The target is a bacterial D-aminopeptidase, and the binder is a 94-residue minibinder.

Target sequence, which may be one domain of the full protein: MKLFLSVDMEGISGIVDTSYINPSSGVNYQRGRQFMTDDANAVIEAALESGVTEIVVADSHNTMNNILWEKLHPKARLLAGSPRDSSMMQGIDESFDAAMFIGYHTRQGIPGVLSHTMSGVVHNMYINGQVVGEFGFNAAIAGMHNVPVVMVSGDNLIAVEAQELIPGIQTAIVKEAVSRTAAICLSREEATAELKRKTANALRNRNNIQPFRTAVPVELAMEFSHAGQAEMAAIVPGTRYETATNTVYYNAANPQDMYKTMRAMLNLASGAEFF

Starting binder sequence: SDEEEEEREELNEIIEEQIEEMKELLERFYERFGDDDDDDDFFDGDLREALEAFEYLLELYRNEPVDIEKKRLLKRFLSRQLDRFQREVDRLQR

Structure prediction before any mutation:
């Protein structure tokens, strides 16, 4: 059994604000790297005990270079660094039996710890009319490769978001959001136990969870905060701009097309003059 | 018209040159500062991602007829991004 782990940082045990996830933050960032590595190792250990034989860990936060390579479990392979053609999901293909999303966070509009959707220009992102955050976007990419997403870890609110998109997904809740920058965190020991238990459950029941099905071509829609952003995003060839809602639509033929077009829209929109 | 087609070709060349100039600035930056910590955390990862996105966008424009007004907007946008990128590189060289 071959397992793909996408590991973000905002939803990691013990992490509640940007001081733990930004490289410029010094000592707290180094602690955050350790917390991220510890959560990943808990999942890896339980996966190996559950009969997994091959594990790829994709560092999926910011620079993609946060996990402490020398402290990662020796039976996992680390995909680290940027740029990567499919970002958080680079390396996933049809050879994987399952994927798990570790340390994920809610989309913009759901007030989980460090909630956001890709960047600050996004009001909402939709796939085939379904509002999604990074969880749903990445789940759609995994689904286009016929890989089921069987577990997510993070705060209590990403657990709800994930369960609404993928009924039956296992959720390892490692903290309870109090605000976007505060949480009641499980102890290190409790979080490790929860991650291991939910990993084992997910693998035992993996055949009950289907890939997140998306029609191909996949309709991507990006709703921006103001018209200037949407006008700039609409420069991408093949898009349709709906002016009444500041929303730009694109029909993506494959995962690479979807990811690269989304990035182009975000980069163009970020340069819009607001006033 | 023939004037519009000529302008499209000129815009494609200008945009391509802008992207190459950004790449050269980025390479000079990494050559000078990339070894200080062996950690790309001190670099703006958004600039690397932006360059890749703009290369992809240029490829799309080459393969499809596109509204010349949208190409003019892209050229203006890239001019501003190039100026921003140059200022960031200059700031870090101090």
């Amino acid at each position: 059994m071959k397992l793909f782990l996408s590991v973000d940082m905002e939803g990691i045990s013990g992490i509640v604000d940007t001081s733990y996830i930004n490289p410029s933050s010094g000592v707290n960032y180094q602690r955050g790297r350790q917390f991220m590595t510890d959560d990943a190792n808990a999942v890896i250990e339980a996966a190996l005990e559950s009969g997994v034989t091959e594990i790829v860990v994709a560092d999926s936060h910011n620079t993609m270079n946060n996990i402490l390579w020398e402290k990662l479990h020796p039976k996992a392979r680390l995909l680290a660094g940027s740029p990567r053609d499919s970002s958080m999901m680079q390396g996933i293909d049809e050879s994987f039996d399952a994927a798990m999303f570790i340390g994920y966070h809610t989309r913009q509009g759901i007030p989980g710890v460090l909630s956001h959707t890709m960047s600050g220009v996004v009001h909402n992102m939709y796939i085939n009319g379904q509002v999604v955050g990074e969880f749903g976007f990445n789940a759609a990419i995994a689904g286009m490769h016929n890989v089921p997403v069987v577990m997510v870890s993070g705060d209590n609110l990403i657990a709800v978001e994930a369960q609404e998109l993928i009924p039956g997904i296992q959720t390892a809740i490692v903290k309870e959001a109090v605000s976007r920058t505060a949480a009641i965190c499980l102890s290190r020991e409790e979080a490790t136990a929860e991650l291991k238990r939910k990993t084992a459950n997910a693998l035992r029941n993996r055949n009950n969870i289907q890939p997140f099905r998306t029609a191909v071509p996949v309709e991507l829609a990006m709703e921006f905060s103001h018209a200037g952003q949407a006008e700039m995003a609409a420069i991408v060839p093949g898009t349709r701009y709906e002016t009444a809602t500041n929303t730009v639509y694109y029909n993506a033929a494959n995962p690479q097309d979807m990811y690269k077009t989304m990035r182009a829209m975000l980069n163009l929109a970020s340069g819009a003059e607001f006033f | 018209s023939d004037e519009e087609e000529e302008e499209r070709e000129e815009l494609n060349e200008i945009i391509e040159e802008q992207i190459e100039e950004m790449k050269e600035l980025l390479e000079r930056f990494y050559e000078r500062f990339g070894d200080d910590d062996d950690d790309d955390d001190f670099f703006d990862g958004d600039l690397r991602e932006a360059l890749e996105a703009f290369e992809y966008l240029l490829e799309l424009y080459r393969n499809e007829p596109v509204d010349i007004e949208k190409k003019r907007l892209l050229k203006r946008f890239l001019s501003r991004q190039l100026d921003r990128f140059q200022r960031e590189v200059d700031r870090l060289q101090r």

The structures are computed models, and the outcomes rest on predicted interface scores, not on measured affinities.

The first variant carries Y56V/L73R and is compared with the starting design, which serves as the baseline until a variant ranks above it. Y56V/L73R likely makes the binder, relative to this baseline, a looser binder, so the starting design stays. In the starting model, Y56 on the binder's second helix hydrogen-bonds to the target's D257 and lies against its K260, while L73 on the third helix rests on the target's I235. The variant's model does not place either new side chain reliably, so its contacts cannot be read. Valine has no polar group with which to replace the tyrosine's hydrogen bond, which may contribute, but the two swaps are not separated here.

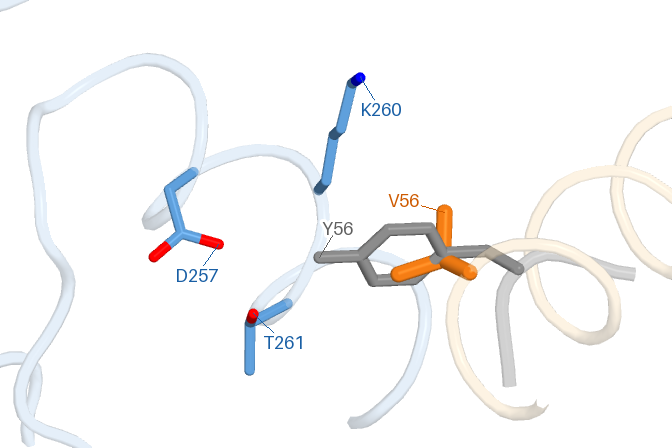
Close-up of Y56V, with the old side chain in gray, the new one in orange and the target's D257, K260 and T261 in blue. Here and below, any dashes link polar atoms that lie close in one sampled model; the text follows the consensus of the predictions, so the two can differ.

The next variant, E52F/L73R, pairs the same change at position 73 with a new one on helix 2. Introducing E52F/L73R into the binder increases its predicted affinity for the target, and the variant becomes the baseline. E52 touches the target's P83; F52 instead lies against the target's K260 and R263. R73 keeps the contact with I235 that L73 had. The larger aromatic side chain probably offers these two long target residues more surface than glutamate does, though the gain belongs to the pair of swaps as tested.

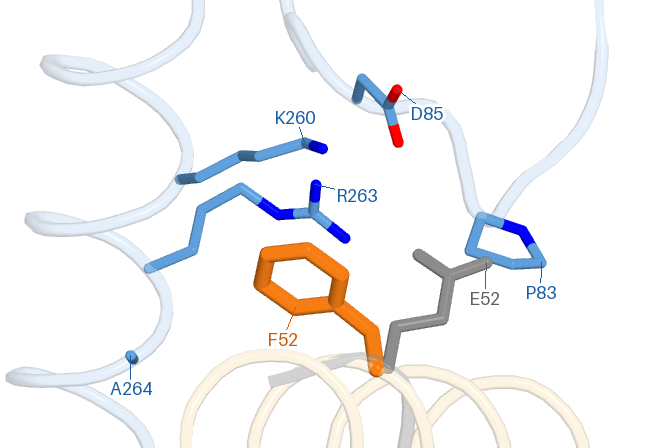
Close-up of E52F beside the target's P83, D85, K260, R263 and A264.

R48K/F52L changes two neighboring contact positions on helix 2. Incorporating R48K/F52L is predicted not to alter affinity appreciably, and the baseline is kept. R48 hydrogen-bonds to the backbone of the target's S82 and rests on P83; K48 keeps only the P83 contact. L52 touches P83 and R263 but no longer reaches K260, and the hydrogen bond from the binder's Y56 to D257 also disappears. These losses might suggest a weaker binder, yet the prediction shows no clear cost. One possible reason is that lysine preserves the positive charge at 48 and leucine preserves a greasy surface at 52.

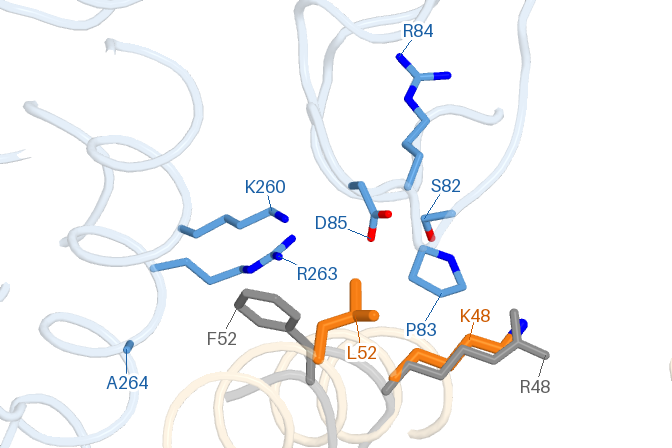
Close-up of R48K and F52L with the target's S82, P83, R84, D85, K260, R263 and A264.

R48I/L60V/L74Q alters two positions on helix 2 and one on helix 3. This triple swap, applied to the baseline, yields a far looser binder of the target by prediction, and it is not carried forward. In the baseline, R48 makes its hydrogen bond to the S82 backbone, L60 rests on the target's P237, and L74 makes only marginal contact with I235 and L268. None of the three replacements is placed with confidence. Isoleucine, unlike lysine, gives up the positive charge at position 48, which may matter, but the shorter side chain at 60 and the polar one at 74 could share the blame.

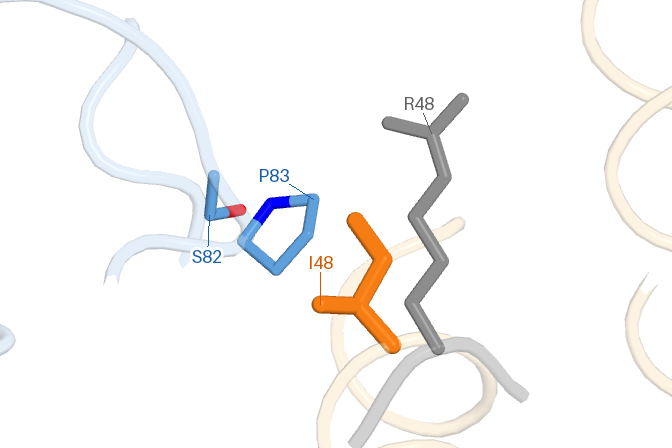
Close-up of R48I with the target's S82 and P83.

R48N/K70Y replaces two positively charged residues, one on each of the contacting helices. Against the baseline, R48N/K70Y is predicted to leave the binder a much poorer binder, and the baseline stands. Before the swaps, R48 holds the S82 backbone and touches P83, while K70 hydrogen-bonds to the backbone of the target's A234 and lies against I235. The variant has no reliable arrangement at either position. Both swaps remove a positive charge, a plausible common cause, but the variant cannot show how much each contributes.

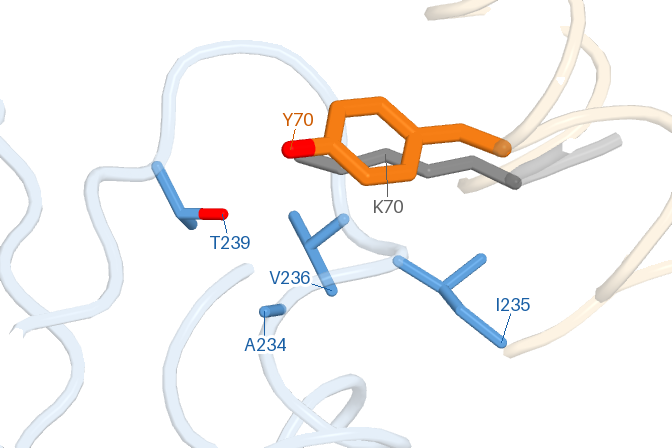
Close-up of K70Y with the target's A234, I235, V236 and T239.

Y56H/K70I again combines a change on helix 2 with one on helix 3. Y56H/K70I likely makes the binder, relative to the baseline, a far looser binder, so it is set aside. Y56 in this baseline hydrogen-bonds to the target's D257 and T261 and lies against K260 and A264; K70 has the A234 backbone bond and the I235 contact. Once more, the new side chains cannot be placed confidently. Isoleucine can still offer a nonpolar surface to I235 but cannot make the lysine's hydrogen bond, which may be part of the loss. The effect of histidine at 56 remains tangled with it.

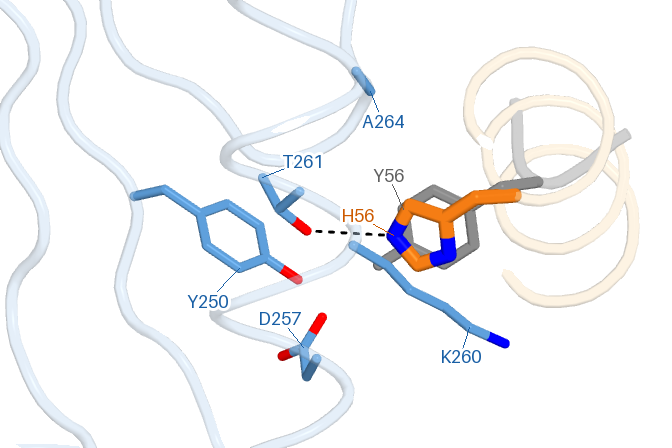
Close-up of Y56H with the target's Y250, D257, K260, T261 and A264.

F52Q/Y56W changes two aromatic positions on the same face of helix 2. Introducing F52Q/Y56W into the binder leaves its predicted affinity for the target about unchanged, and the baseline remains. Q52 gives up F52's contacts with K260 and R263, but touches P83 and hydrogen-bonds to the target's D85. W56 lies against D257 and K260 and retains a hydrogen bond to T261. Elsewhere, the salt bridge between the binder's R80 and the target's E273 is lost. Tryptophan keeps both an aromatic surface and a polar group, which may help explain why the exchange is tolerated.

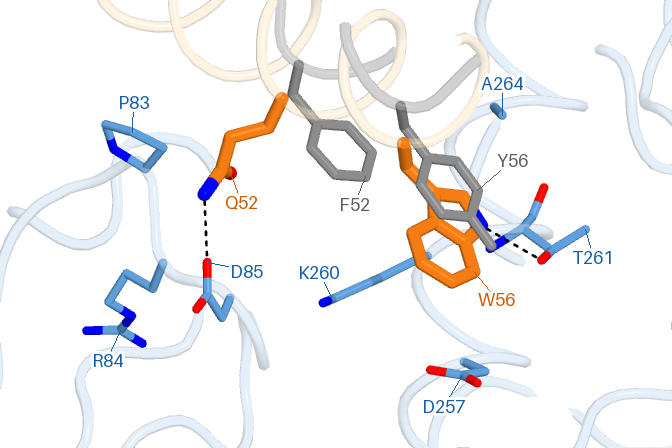
Close-up of F52Q and Y56W with the target's P83, R84, D85, D257, K260, T261 and A264.

Y30Q/A50S/Y61F touches helix 1 once and helix 2 twice. Incorporating Y30Q/A50S/Y61F is predicted to boost affinity, and this variant becomes the new baseline. Position 30 has no steady target contact before or after. A50 only grazes the target's N267, whereas S50 hydrogen-bonds to it. Y61 begins with a hydrogen bond to the I235 backbone and a contact with P237; F61 loses the hydrogen bond but lies against both I235 and P237. The new polar contact at 50 is a reasonable candidate for the gain, since serine brings a hydroxyl group that alanine lacks, but the three swaps are not tested apart.

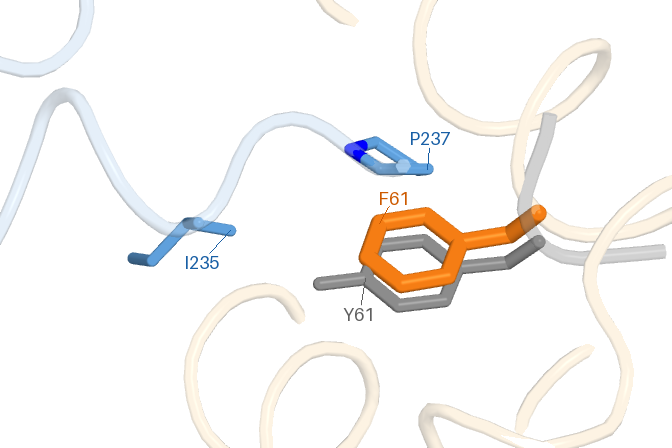
Close-up of Y61F with the target's I235 and P237.

R8K/D39E/F61Y makes two charge-preserving changes and restores tyrosine at 61. This triple swap, applied to the baseline, yields a binder of the target predicted to be about equivalent to it, and the baseline is retained with F61. Positions 8 and 39, on helices 1 and 2, have no steady target contact in either model. Y61 keeps P237 but loses I235, and the binder's R73 loses its hydrogen bond to the backbone of the target's E231. Phenylalanine and tyrosine both present an aromatic ring to P237, which may be why the exchange at 61 has little visible effect here.

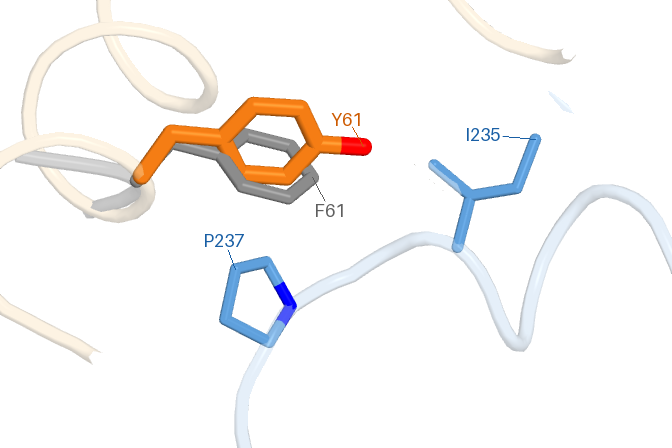
Close-up of F61Y with the target's I235 and P237.

F42L/G45A works near the start of helix 2, where neither original residue has a steady target contact. Against the baseline, F42L/G45A is predicted to leave the binder a better binder, and it becomes the baseline. L42 now rests on the target's P23, and A45 comes marginally close to T63 and S82. Both contacts are small and nonpolar on the binder's side, so a modest addition of buried surface is a plausible reason. Which swap matters more is unknown.

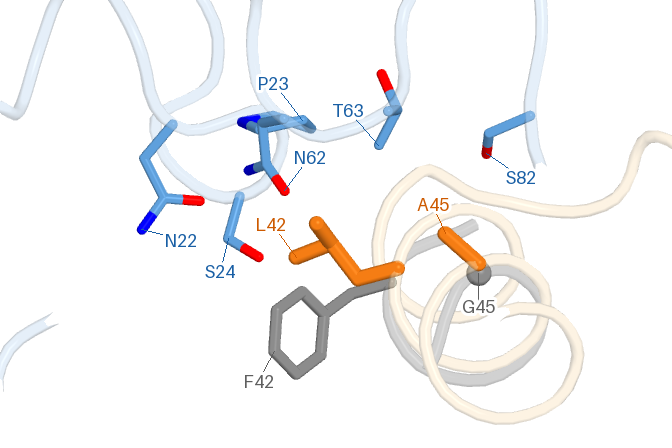
Close-up of F42L and G45A with the target's N22, P23, S24, N62, T63 and S82.

D38G/D41E changes two acidic positions in the same stretch of helix 2. D38G/D41E likely makes the binder, relative to the baseline, a tighter binder, and it is carried forward as the new baseline. D38 starts in contact with P23; G38 retains only a faint contact with P23 and S24. D41 starts at the margin of T63, while E41 lies against P23. Glutamate is longer than aspartate and keeps its charge, so the added reach at 41 may help. The contribution of glycine at 38 cannot be separated from it.

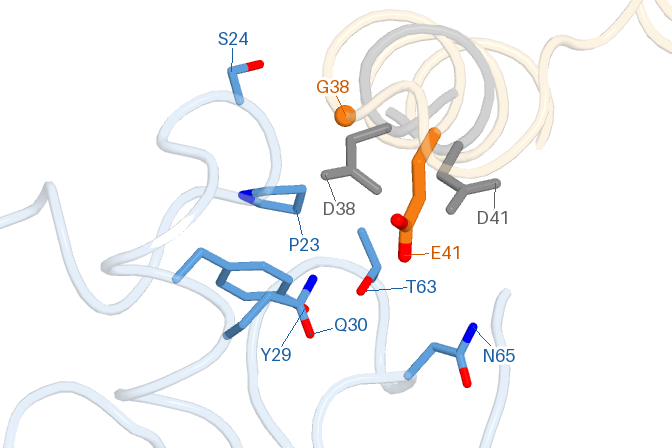
Close-up of D38G and D41E with the target's P23, S24, Y29, Q30, T63 and N65.

S50D/L60A alters two contact positions farther along helix 2. Introducing S50D/L60A into the binder greatly decreases its predicted affinity for the target, and the baseline is unchanged. The contacts look deceptively similar: D50 still hydrogen-bonds to N267, and A60 still touches P237. The binder's Y56 even gains a contact with A264, although F61 loses I235. This list does not account for so large a drop. Alanine's smaller side chain probably covers less nonpolar surface than leucine's, and aspartate adds a negative charge at 50, but neither effect is isolated.

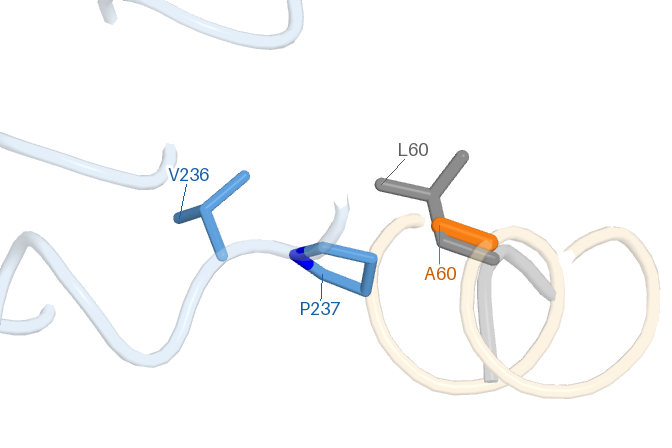
Close-up of L60A with the target's V236 and P237.

R48H/Y56V revisits two helix 2 positions in the newer background. Incorporating R48H/Y56V is predicted to reduce affinity, so the baseline stays in place. H48 keeps the P83 contact but not the hydrogen bond to the S82 backbone. V56 touches K260 and A264 but loses the tyrosine's hydrogen bond to T261. The binder's E64 gains a contact with P237, while E41 loses P23 and F52 loses P83. The loss of two hydrogen bonds at the swapped positions is a plausible contributor, without showing which swap costs more.

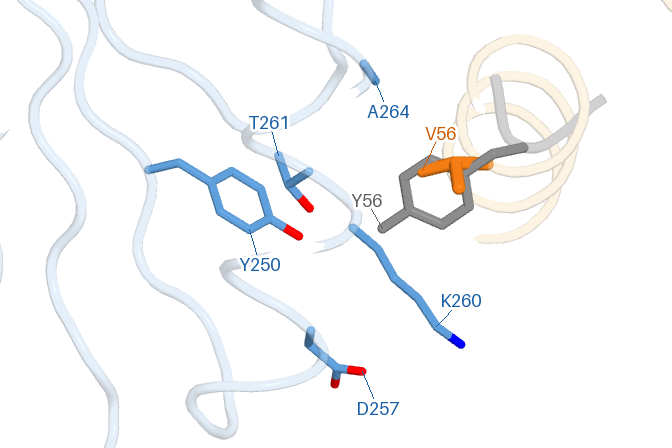
Close-up of Y56V with the target's Y250, D257, K260, T261 and A264.

E49D/F54Q shortens an acidic side chain and makes a nonpolar position polar, both on helix 2. This pair, applied to the baseline, yields a looser binder of the target by prediction, and it is not carried forward. D49 keeps the salt bridge with the target's R263, and Q54 keeps the same slight contact with N267 that F54 had. Several contacts are even gained: the binder's F52 reaches R84, Y56 hydrogen-bonds to D257, and F77 touches N267. The contacts therefore do not explain the decline. Replacing a large nonpolar side chain with a polar one may carry a cost that they do not show.

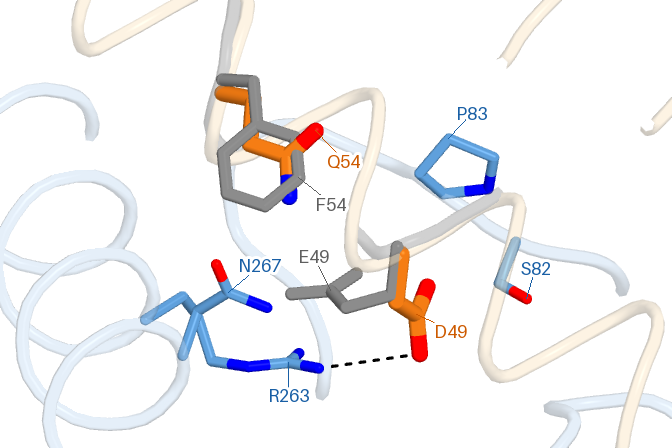
Close-up of E49D and F54Q with the target's S82, P83, R263 and N267.

Y56V/L60M puts valine at 56 again, now with methionine at 60. Against the baseline, Y56V/L60M is predicted to leave the binder about unchanged as a binder, and the baseline is kept. V56 still touches K260 but lacks the hydrogen bond to T261. M60 reaches the target's V236, P237 and Y250, where L60 has only P237, and the binder's E64 also gains P237. The extra nonpolar contact from methionine may offset what is lost at 56, although the pair alone cannot prove such a balance.

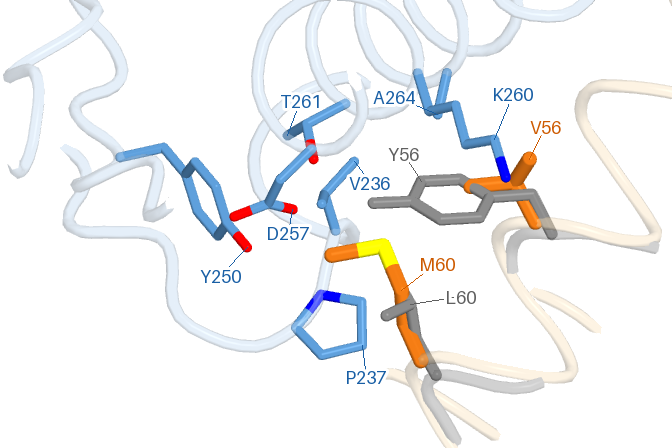
Close-up of Y56V and L60M with the target's V236, P237, Y250, D257, K260, T261 and A264.

The overall best is thus the baseline that entered with D38G/D41E. It also carries E52F, L73R, Y30Q, A50S, Y61F, F42L and G45A, and it is predicted to be far better than the starting design.

Final binder sequence: SDEEEEEREELNEIIEEQIEEMKELLERFQERFGDDDGDDELFDADLRESLFAFEYLLELFRNEPVDIEKKRRLKRFLSRQLDRFQREVDRLQR

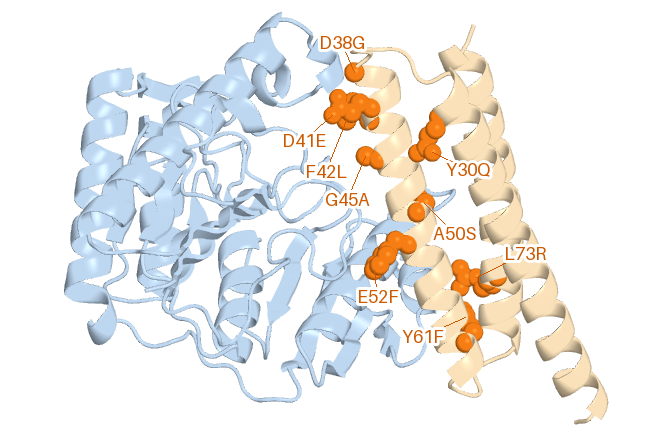
The whole final complex, with the target in pale blue, the binder in pale orange and the side chains that differ from the start as orange spheres.

Taken together, the predictions favor a binder that lays two helices across this surface, with helix 2 doing most of the work. Near its start, small or medium side chains suit the area around P23 and T63: L42, A45 and E41 all make contact there in the final model, and D39 hydrogen-bonds to S24. Farther along, position 48 favors a long, positively charged side chain that can lie on P83 and reach the S82 backbone. Arginine is the safest choice; lysine is tolerated in its one test, whereas isoleucine, asparagine and histidine appear only in variants that fall behind.

The middle of helix 2 favors a mixture of charge, polarity and nonpolar surface. E49 pairs with R263, S50 hydrogen-bonds to N267, and F52 covers P83, D85, K260 and R263. Position 52 is fairly forgiving, since leucine and glutamine each appear in a variant that holds level. Position 56 favors an aromatic residue with a polar group, such as tyrosine or tryptophan, facing K260 and T261. Valine there gives mixed results depending on its partner, and histidine is seen only in a much weaker variant.

Toward the end of helix 2, the predictions favor a sizable nonpolar side chain at 60 against P237. Leucine serves well and methionine is tolerated, while valine and alanine occur only in variants that drop sharply. An aromatic residue at 61 suits I235 and P237, with or without the tyrosine's hydroxyl. L57 supports this nonpolar patch through V236, A264 and L268, though it is never varied.

On helix 3, K70 holds the A234 backbone and should probably remain lysine, because both replacements, tyrosine and isoleucine, come in variants that fare far worse. R73 reaches the E231 backbone and I235, F77 fills the nonpolar area around M232, L268 and G271, and R80 pairs with E273, a bond whose loss is tolerated once. What the predictions advise against is removing the positive charges at 48 and 70 or shrinking position 60. Because every variant combines swaps, these remain well-supported suspicions, and single changes would be the way to test them.